The starting design is a 93-residue minibinder whose three helices sit against a mostly helical surface of its target, a co-chaperone DjlA N-terminal domain-containing protein from Thalassospira.

Target sequence: MSLWNRIKDFATEARATVVTDYKKFANRDFMIANAAAAALVACADGTVSPEEKTAIIRRMETSDELKVFKASEIIGHFNEYVQKITDDNIFGRLQVLEQVGKIAGNEQQCMALVRFVIILGTADGNFDDNEKKAVKDMCVQMKIDPSLFDL

Starting binder: EEERRREREEEEELEEEFREIVRIMRWFGRVFGFITFARAIIDIMRDHPPDDPRYRRFARMLIRYLIREARRRGYGDSEVYRELEDLLRRLSQ

The target's N-terminal helix presents a hydrophobic stripe of Leu3, Trp4, Ile7, Phe10, Ala11 and Ala14. The binder covers it with Ile21, Phe28 and Phe32 from helix 1, Ala40, Ile41, Ile44 and Met45 from helix 2, and Tyr55 and Phe58 from helix 3. Near the end of helix 1, binder Arg30 and Val31 reach a second target patch, formed by Arg115, Ile119, Thr122 and Phe127. Binder Arg73 makes a salt bridge to Asp150 in the target's C-terminal loop.

All structures and binding outcomes here come from computed models of the complex, not from measurements.

## Mutant 1: R30L+V31M

With R30L+V31M, predicted binding is much stronger than for the starting design. Binder Arg30 lay against target Thr122 and Phe127, whereas leucine settles among Ile118, Phe127 and Leu151, all nonpolar. Binder Met31 keeps valine's contacts with target Arg115 and Ile119, reaches Arg15 and Ile118, and adds a backbone hydrogen bond to Arg115.

Better hydrophobic coverage probably outweighs the losses elsewhere, including the backbone hydrogen bond from binder Phe34 to target Asp150. Neither swap can be credited alone. Both carry forward, and this mutant becomes the current lead.

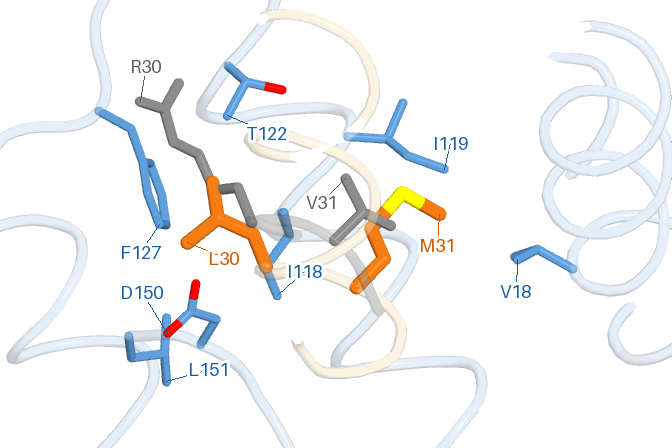
R30L and V31M near target Ile118, Ile119, Phe127 and Leu151, with old side chains in gray, new ones in orange and target residues in blue. The close-ups each come from a single predicted structure, whose polar contacts are dashed; only those that persist from model to model count as bonds in the text.

## Mutant 2: L30M+H48Y+R73V

L30M+H48Y+R73V comes out far behind the current lead in the prediction. Binder Met30 touches the same target residues as leucine, and Tyr48 preserves histidine's hydrogen bond to target Arg6. The clearest difference is at binder position 73, where short, neutral valine only grazes target Asp150. Losing that salt bridge is a plausible cause, though the other swaps may contribute.

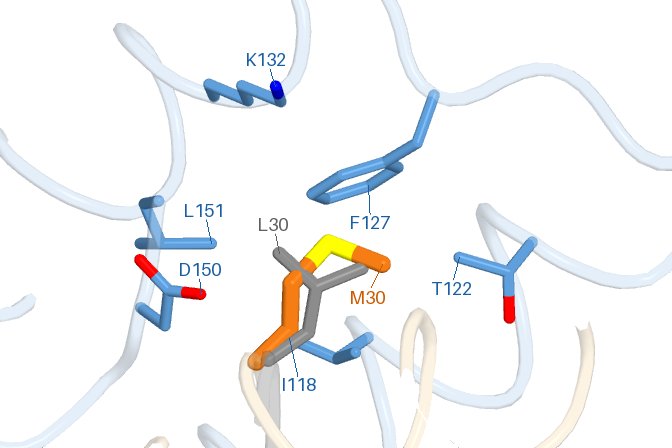
L30M beside target Ile118, Phe127 and Leu151.

## Mutant 3: E20M+F34M+I44Q

The predicted effect of E20M+F34M+I44Q is strongly negative. The mutant cannot be placed reliably, so only the old contacts offer clues. In the current lead, binder Glu20 rests on target Trp4, Phe34 is peripheral, and Ile44 lies against target Arg6 and Ile7. A polar glutamine amide may fit poorly on that hydrophobic stripe.

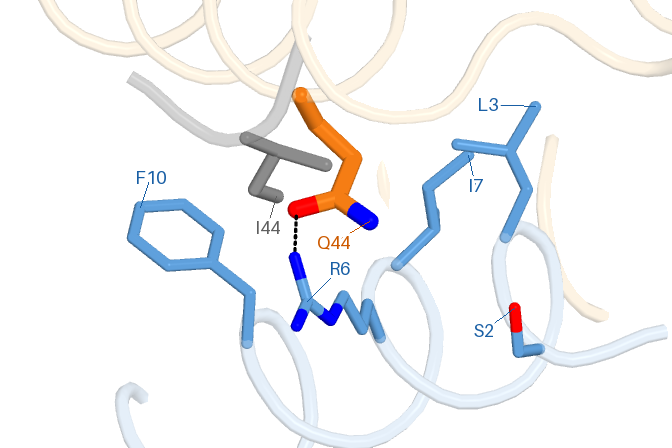
I44Q with target Leu3, Arg6, Ile7 and Phe10.

## Mutant 4: F28L+Y55D

Predicted affinity is much lower with F28L+Y55D. Binder Leu28 retains target Phe10 and Ala11 but falls short of Ala14, which the ring reached. Binder Asp55 trades tyrosine's packing against target Ser2 and Leu3 for a hydrogen bond to the Leu3 backbone. Elsewhere, binder Met31 leaves target Ile118, while binder Phe37 and Ile44 leave target Ile7. These scattered losses do not single out either swap.

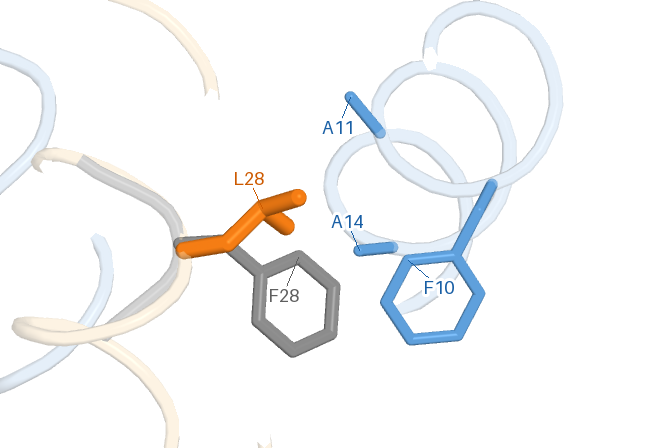
F28L against target Phe10, Ala11 and Ala14.

## Mutant 5: I21A+Y55D

The modelled interaction gets weaker with I21A+Y55D. Binder Ile21 spanned target Trp4 and Ile7, but alanine reaches only Trp4. Binder Asp55 again bonds to the target Leu3 backbone, this time staying against Ser2 and Leu3. Target Ile7 also loses binder Phe37 and Ile44, the latter gaining target Phe10. Shrinking position 21 may leave the stripe underfilled, although that swap is not isolated.

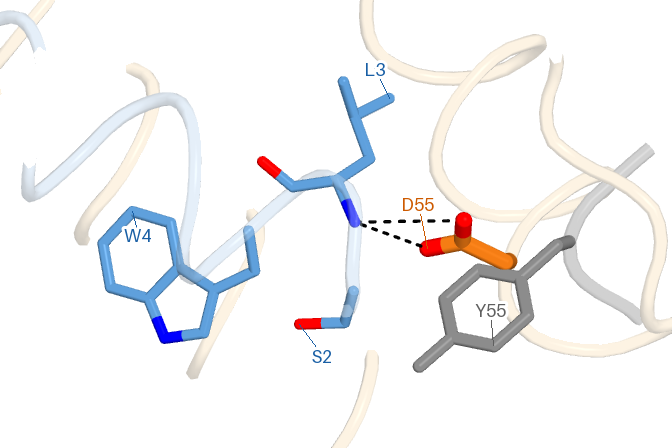
Y55D near target Ser2, Leu3 and Trp4.

## Mutant 6: R23P+G29A

R23P+G29A makes predicted binding much weaker. Binder position 23 has no lasting target contact before or after, while Ala29 keeps glycine's backbone hydrogen bond to target Asp150 and adds packing there. Proline lacks the amide hydrogen that a helix needs, so distortion of helix 1 is a reasonable inference. Binder Phe37 and Ile44 also lose touch with target Ile7.

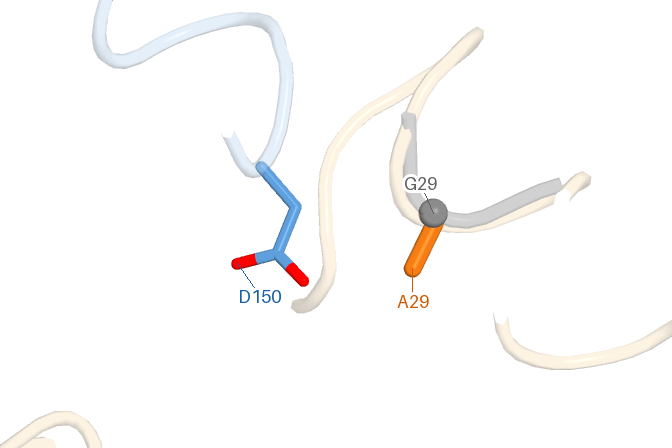
G29A next to target Asp150.

## Mutant 7: L30E+R73E

For L30E+R73E, the predicted effect is large and negative, and no dependable arrangement of the complex emerges. If the binder sat as before, Glu30 would put a charge among target Ile118, Phe127 and Leu151, and binder Glu73 would face target Asp150 with a like charge in place of a salt bridge. Either mismatch could be costly.

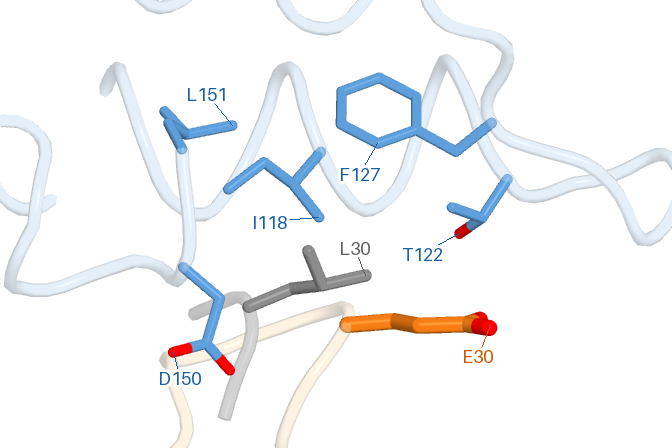
L30E with target Ile118, Phe127, Asp150 and Leu151.

## Mutant 8: E20D+F28L+F34Y

E20D+F28L+F34Y falls far behind in the prediction. The swaps shorten binder Glu20, which touched target Trp4, remove the ring lying over target Phe10, Ala11 and Ala14, and add a hydroxyl near target Asp150. The mutant's placement is too uncertain to reveal new contacts, leaving the size of the drop unexplained.

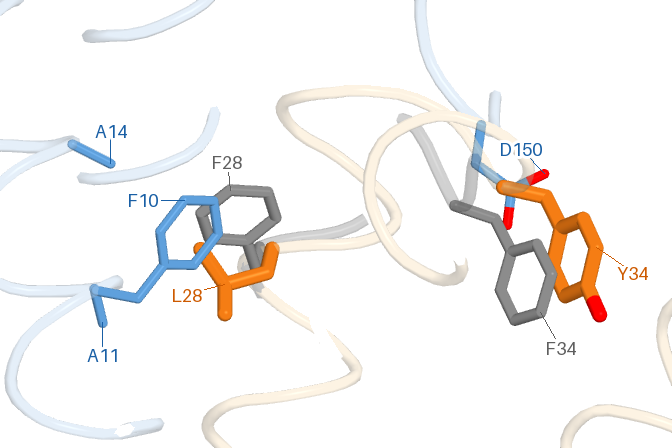
F28L and F34Y with target Phe10, Ala11, Ala14 and Asp150.

## Mutant 9: I24N+F37Y

I24N+F37Y lowers predicted affinity. Binder Ile24 leaned on target Lys8, while asparagine meets Trp4 instead. Binder Tyr37 keeps phenylalanine's contact with target Ile7. Both swaps bring polar groups to the hydrophobic stripe, where shedding water without gaining a hydrogen bond to the target may carry a penalty.

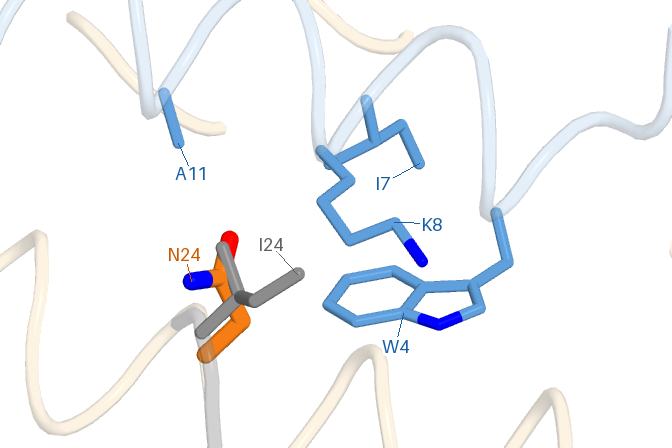
I24N among target Trp4, Ile7, Lys8 and Ala11.

## Mutant 10: E20D+F28W+R73L

With E20D+F28W+R73L, the modelled interaction gets far weaker, and the binder's position is unresolved. Binder Leu73 cannot replace arginine's salt bridge to target Asp150. Tryptophan may also crowd the site over target Phe10, Ala11 and Ala14, and binder Asp20 has less reach toward target Trp4. These possibilities cannot be separated.

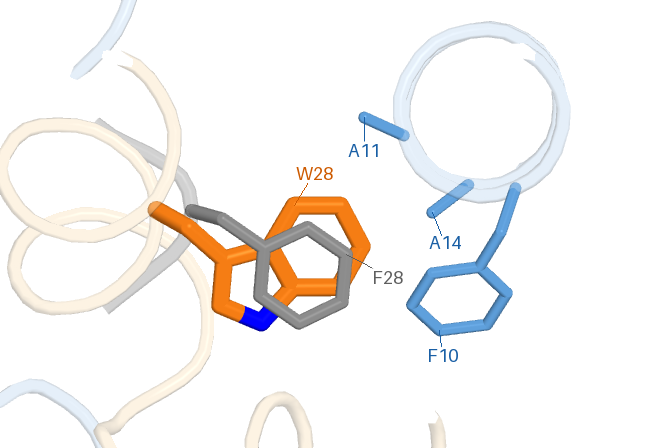
F28W with target Phe10, Ala11 and Ala14.

## Mutant 11: F34M+I44T

Predicted binding is much weaker for F34M+I44T, which yields no trustworthy pose. Threonine is smaller and more polar than binder Ile44, so it may cover target Arg6 and Ile7 poorly. This echoes mutant 3, but both also contain F34M. Binder Phe34 hardly meets the target, yet it could support the binder's own fold.

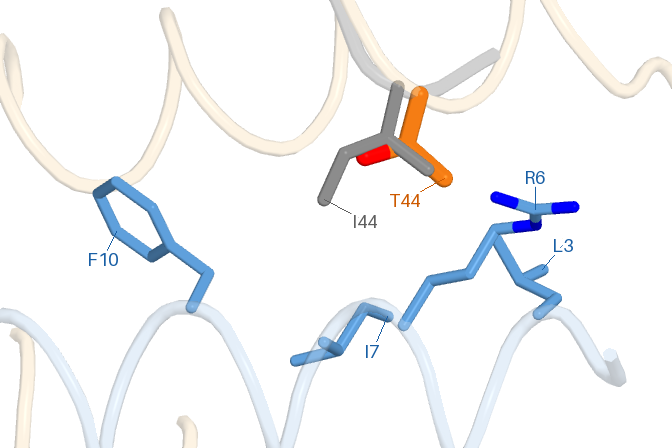
I44T, laid onto the earlier design's pose, near target Leu3, Arg6, Ile7 and Phe10.

## Mutant 12: E17M+E20W+F37Y

E17M+E20W+F37Y has a strongly negative predicted effect. Binder Glu17 and Glu20 both flanked target Trp4, and binder Phe37 touched target Ile7. Replacing the glutamates with hydrophobic residues removes charge and adds bulk, which could disturb this edge of the interface. Without a reliable model of the complex, the cause stays open.

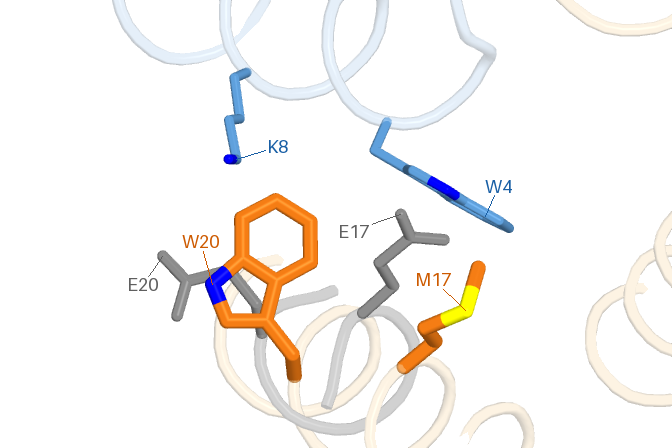
E17M and E20W with target Trp4 and Lys8.

## Mutant 13: F28W+F32V

The prediction puts F28W+F32V far behind the current lead, with no convincing placement on the target. Binder Phe28 and Phe32 both met target Ala14, and Phe32 also reached target Arg115. Enlarging one ring while replacing the other with a short branched side chain plausibly spoils their joint fit around that small alanine.

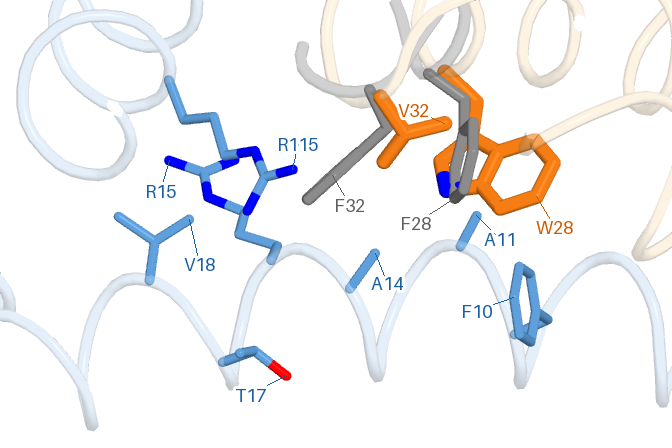
F28W and F32V with target Phe10, Ala11, Ala14, Val18 and Arg115.

## Mutant 14: W27V+G29A+Y55D

Predicted affinity is higher with W27V+G29A+Y55D. Binder Trp27 lay on target Ala11 and Arg15, whereas valine touches Thr122 in the second patch. Binder Ala29 adds packing against target Asp150 while keeping the backbone hydrogen bond, and alanine generally favors a helix more than glycine does. Binder Asp55 stays against target Ser2 and exchanges packing on Leu3 for a hydrogen bond to its backbone. Binder Ile44 also regains target Phe10.

G29A and Y55D each appeared in mutants that fell behind, but with different partners, so W27V cannot take sole credit. All three swaps carry forward in the current lead.

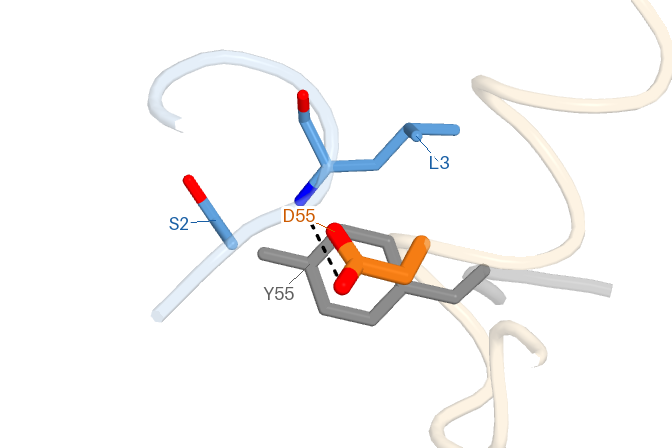
Y55D beside target Ser2 and Leu3.

## Mutant 15: E20M+I21F+F37Y

E20M+I21F+F37Y leaves predicted binding about the same, and the current lead stays. Binder Met20 still meets target Trp4, and Phe21 spans target Trp4 and Ile7 as isoleucine did. Binder Tyr37 moves from target Ile7 to Phe10, which binder Phe28 relinquishes, while binder Ile24 gains target Trp4. The swaps seem to redistribute packing without improving it.

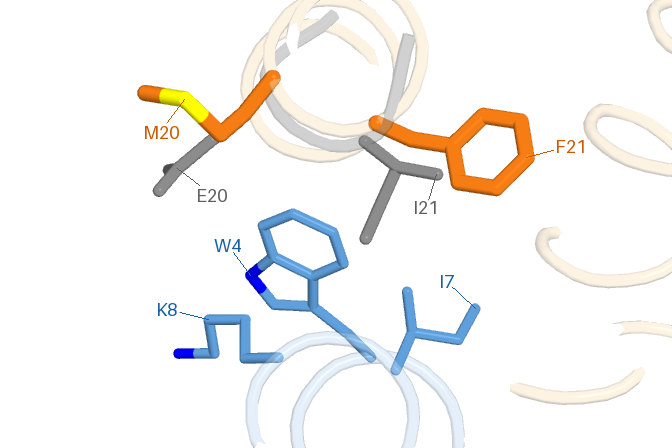
I21F and E20M near target Trp4, Ile7 and Lys8.

## Mutant 16: F37W+A59V

The modelled interaction gets much weaker with F37W+A59V. Binder Trp37 keeps target Ile7 and adds Phe10. Binder Val59 presses against target Leu3, which alanine only brushed, and binder Ile44 joins it there. However, binder Asp55 loses both target Ser2 and its hydrogen bond to Leu3. The added bulk may displace the target's N-terminus, so extra contacts need not mean a better fit.

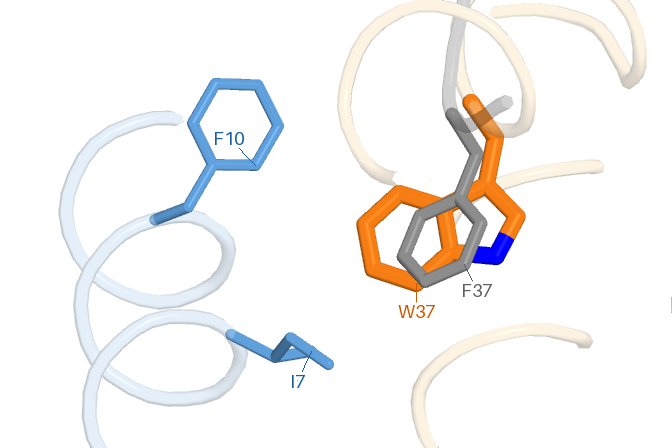
F37W against target Ile7 and Phe10.

## Mutant 17: F28L+S78T

F28L+S78T comes out roughly level in the prediction and is not kept. Binder Leu28 again holds target Phe10 and Ala11 but loses Ala14, and position 78 has no persistent target contact either way. Binder Phe37 and Ile44 leave target Ile7, while new backbone hydrogen bonds link binder Glu17, Leu30 and Gly33 to target Trp4, Asp150 and Leu148, respectively. These changes may offset each other. Leucine at 28 is evidently tolerable here, so mutants 4 and 8 cannot simply be blamed on it.

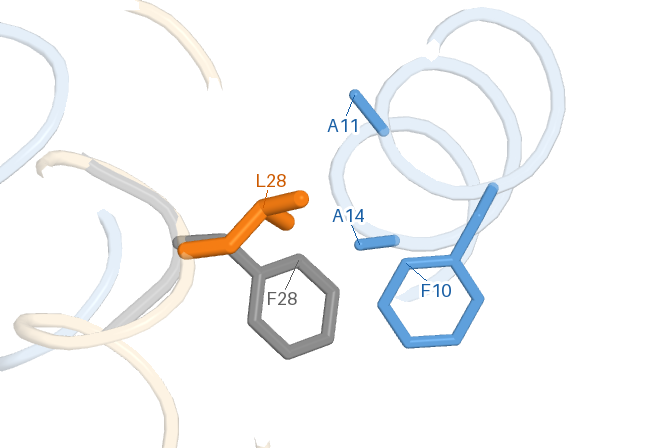
F28L beside target Phe10, Ala11 and Ala14.

## Mutant 18: R8A+P50M

The predicted effect of R8A+P50M is about neutral, so neither swap carries forward. Binder position 8 makes no regular target contact as arginine or alanine. Binder Met50 reaches target Leu3, which proline did not. Among other shifts, binder Glu20 gains a salt bridge to target Lys8 and binder Phe37 loses target Ile7. The contacts do not explain why the gains bring no net benefit.

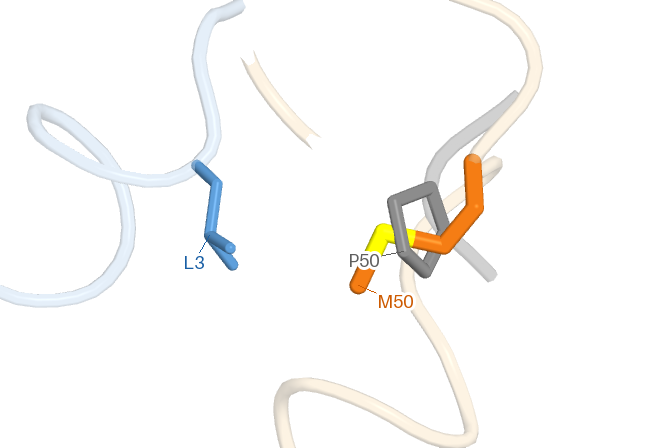
P50M next to target Leu3.

## The final design

The best design overall is mutant 14, which carries W27V+G29A+R30L+V31M+Y55D relative to the start. Its predicted binding is much stronger than the starting design's, and its interface is modelled with confidence.

Final binder: EEERRREREEEEELEEEFREIVRIMRVFALMFGFITFARAIIDIMRDHPPDDPRDRRFARMLIRYLIREARRRGYGDSEVYRELEDLLRRLSQ

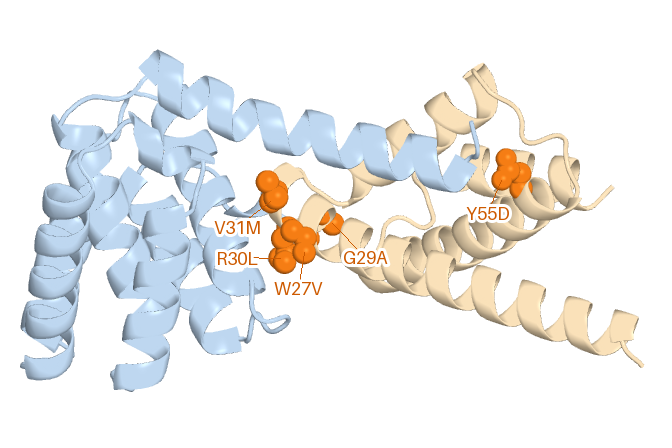
The whole final complex, with the target in pale blue, the binder in pale orange and side chains that differ from the start as orange spheres.

The predictions favor a binder that covers both hydrophobic areas of this target. Along the stripe from target Leu3 to Ala14, that means nonpolar side chains at binder positions 21, 28, 32, 37, 40, 41, 44, 45 and 58. Isoleucine or phenylalanine can serve at 21, and phenylalanine or, in one setting, leucine at 28. At target Ile118, Ile119, Phe127 and Leu151, the favored pair is binder Leu30 and Met31, which together give the largest predicted gain.

Polar contacts frame these areas: binder Arg73 pairs with target Asp150, binder His48 bonds to target Arg6, and binder Asp55 bonds to the target Leu3 backbone. Asp55 is favored in combination with the small binder residues Val27 and Ala29.

The predictions disfavor combinations that remove binder Arg73, put a charge at 30, place proline within helix 1, shrink 21 or 32, make 24 or 44 polar, or introduce tryptophan at 20, 28 or 37. Because every mutant carries several swaps, these cautions apply most firmly to the combinations modelled.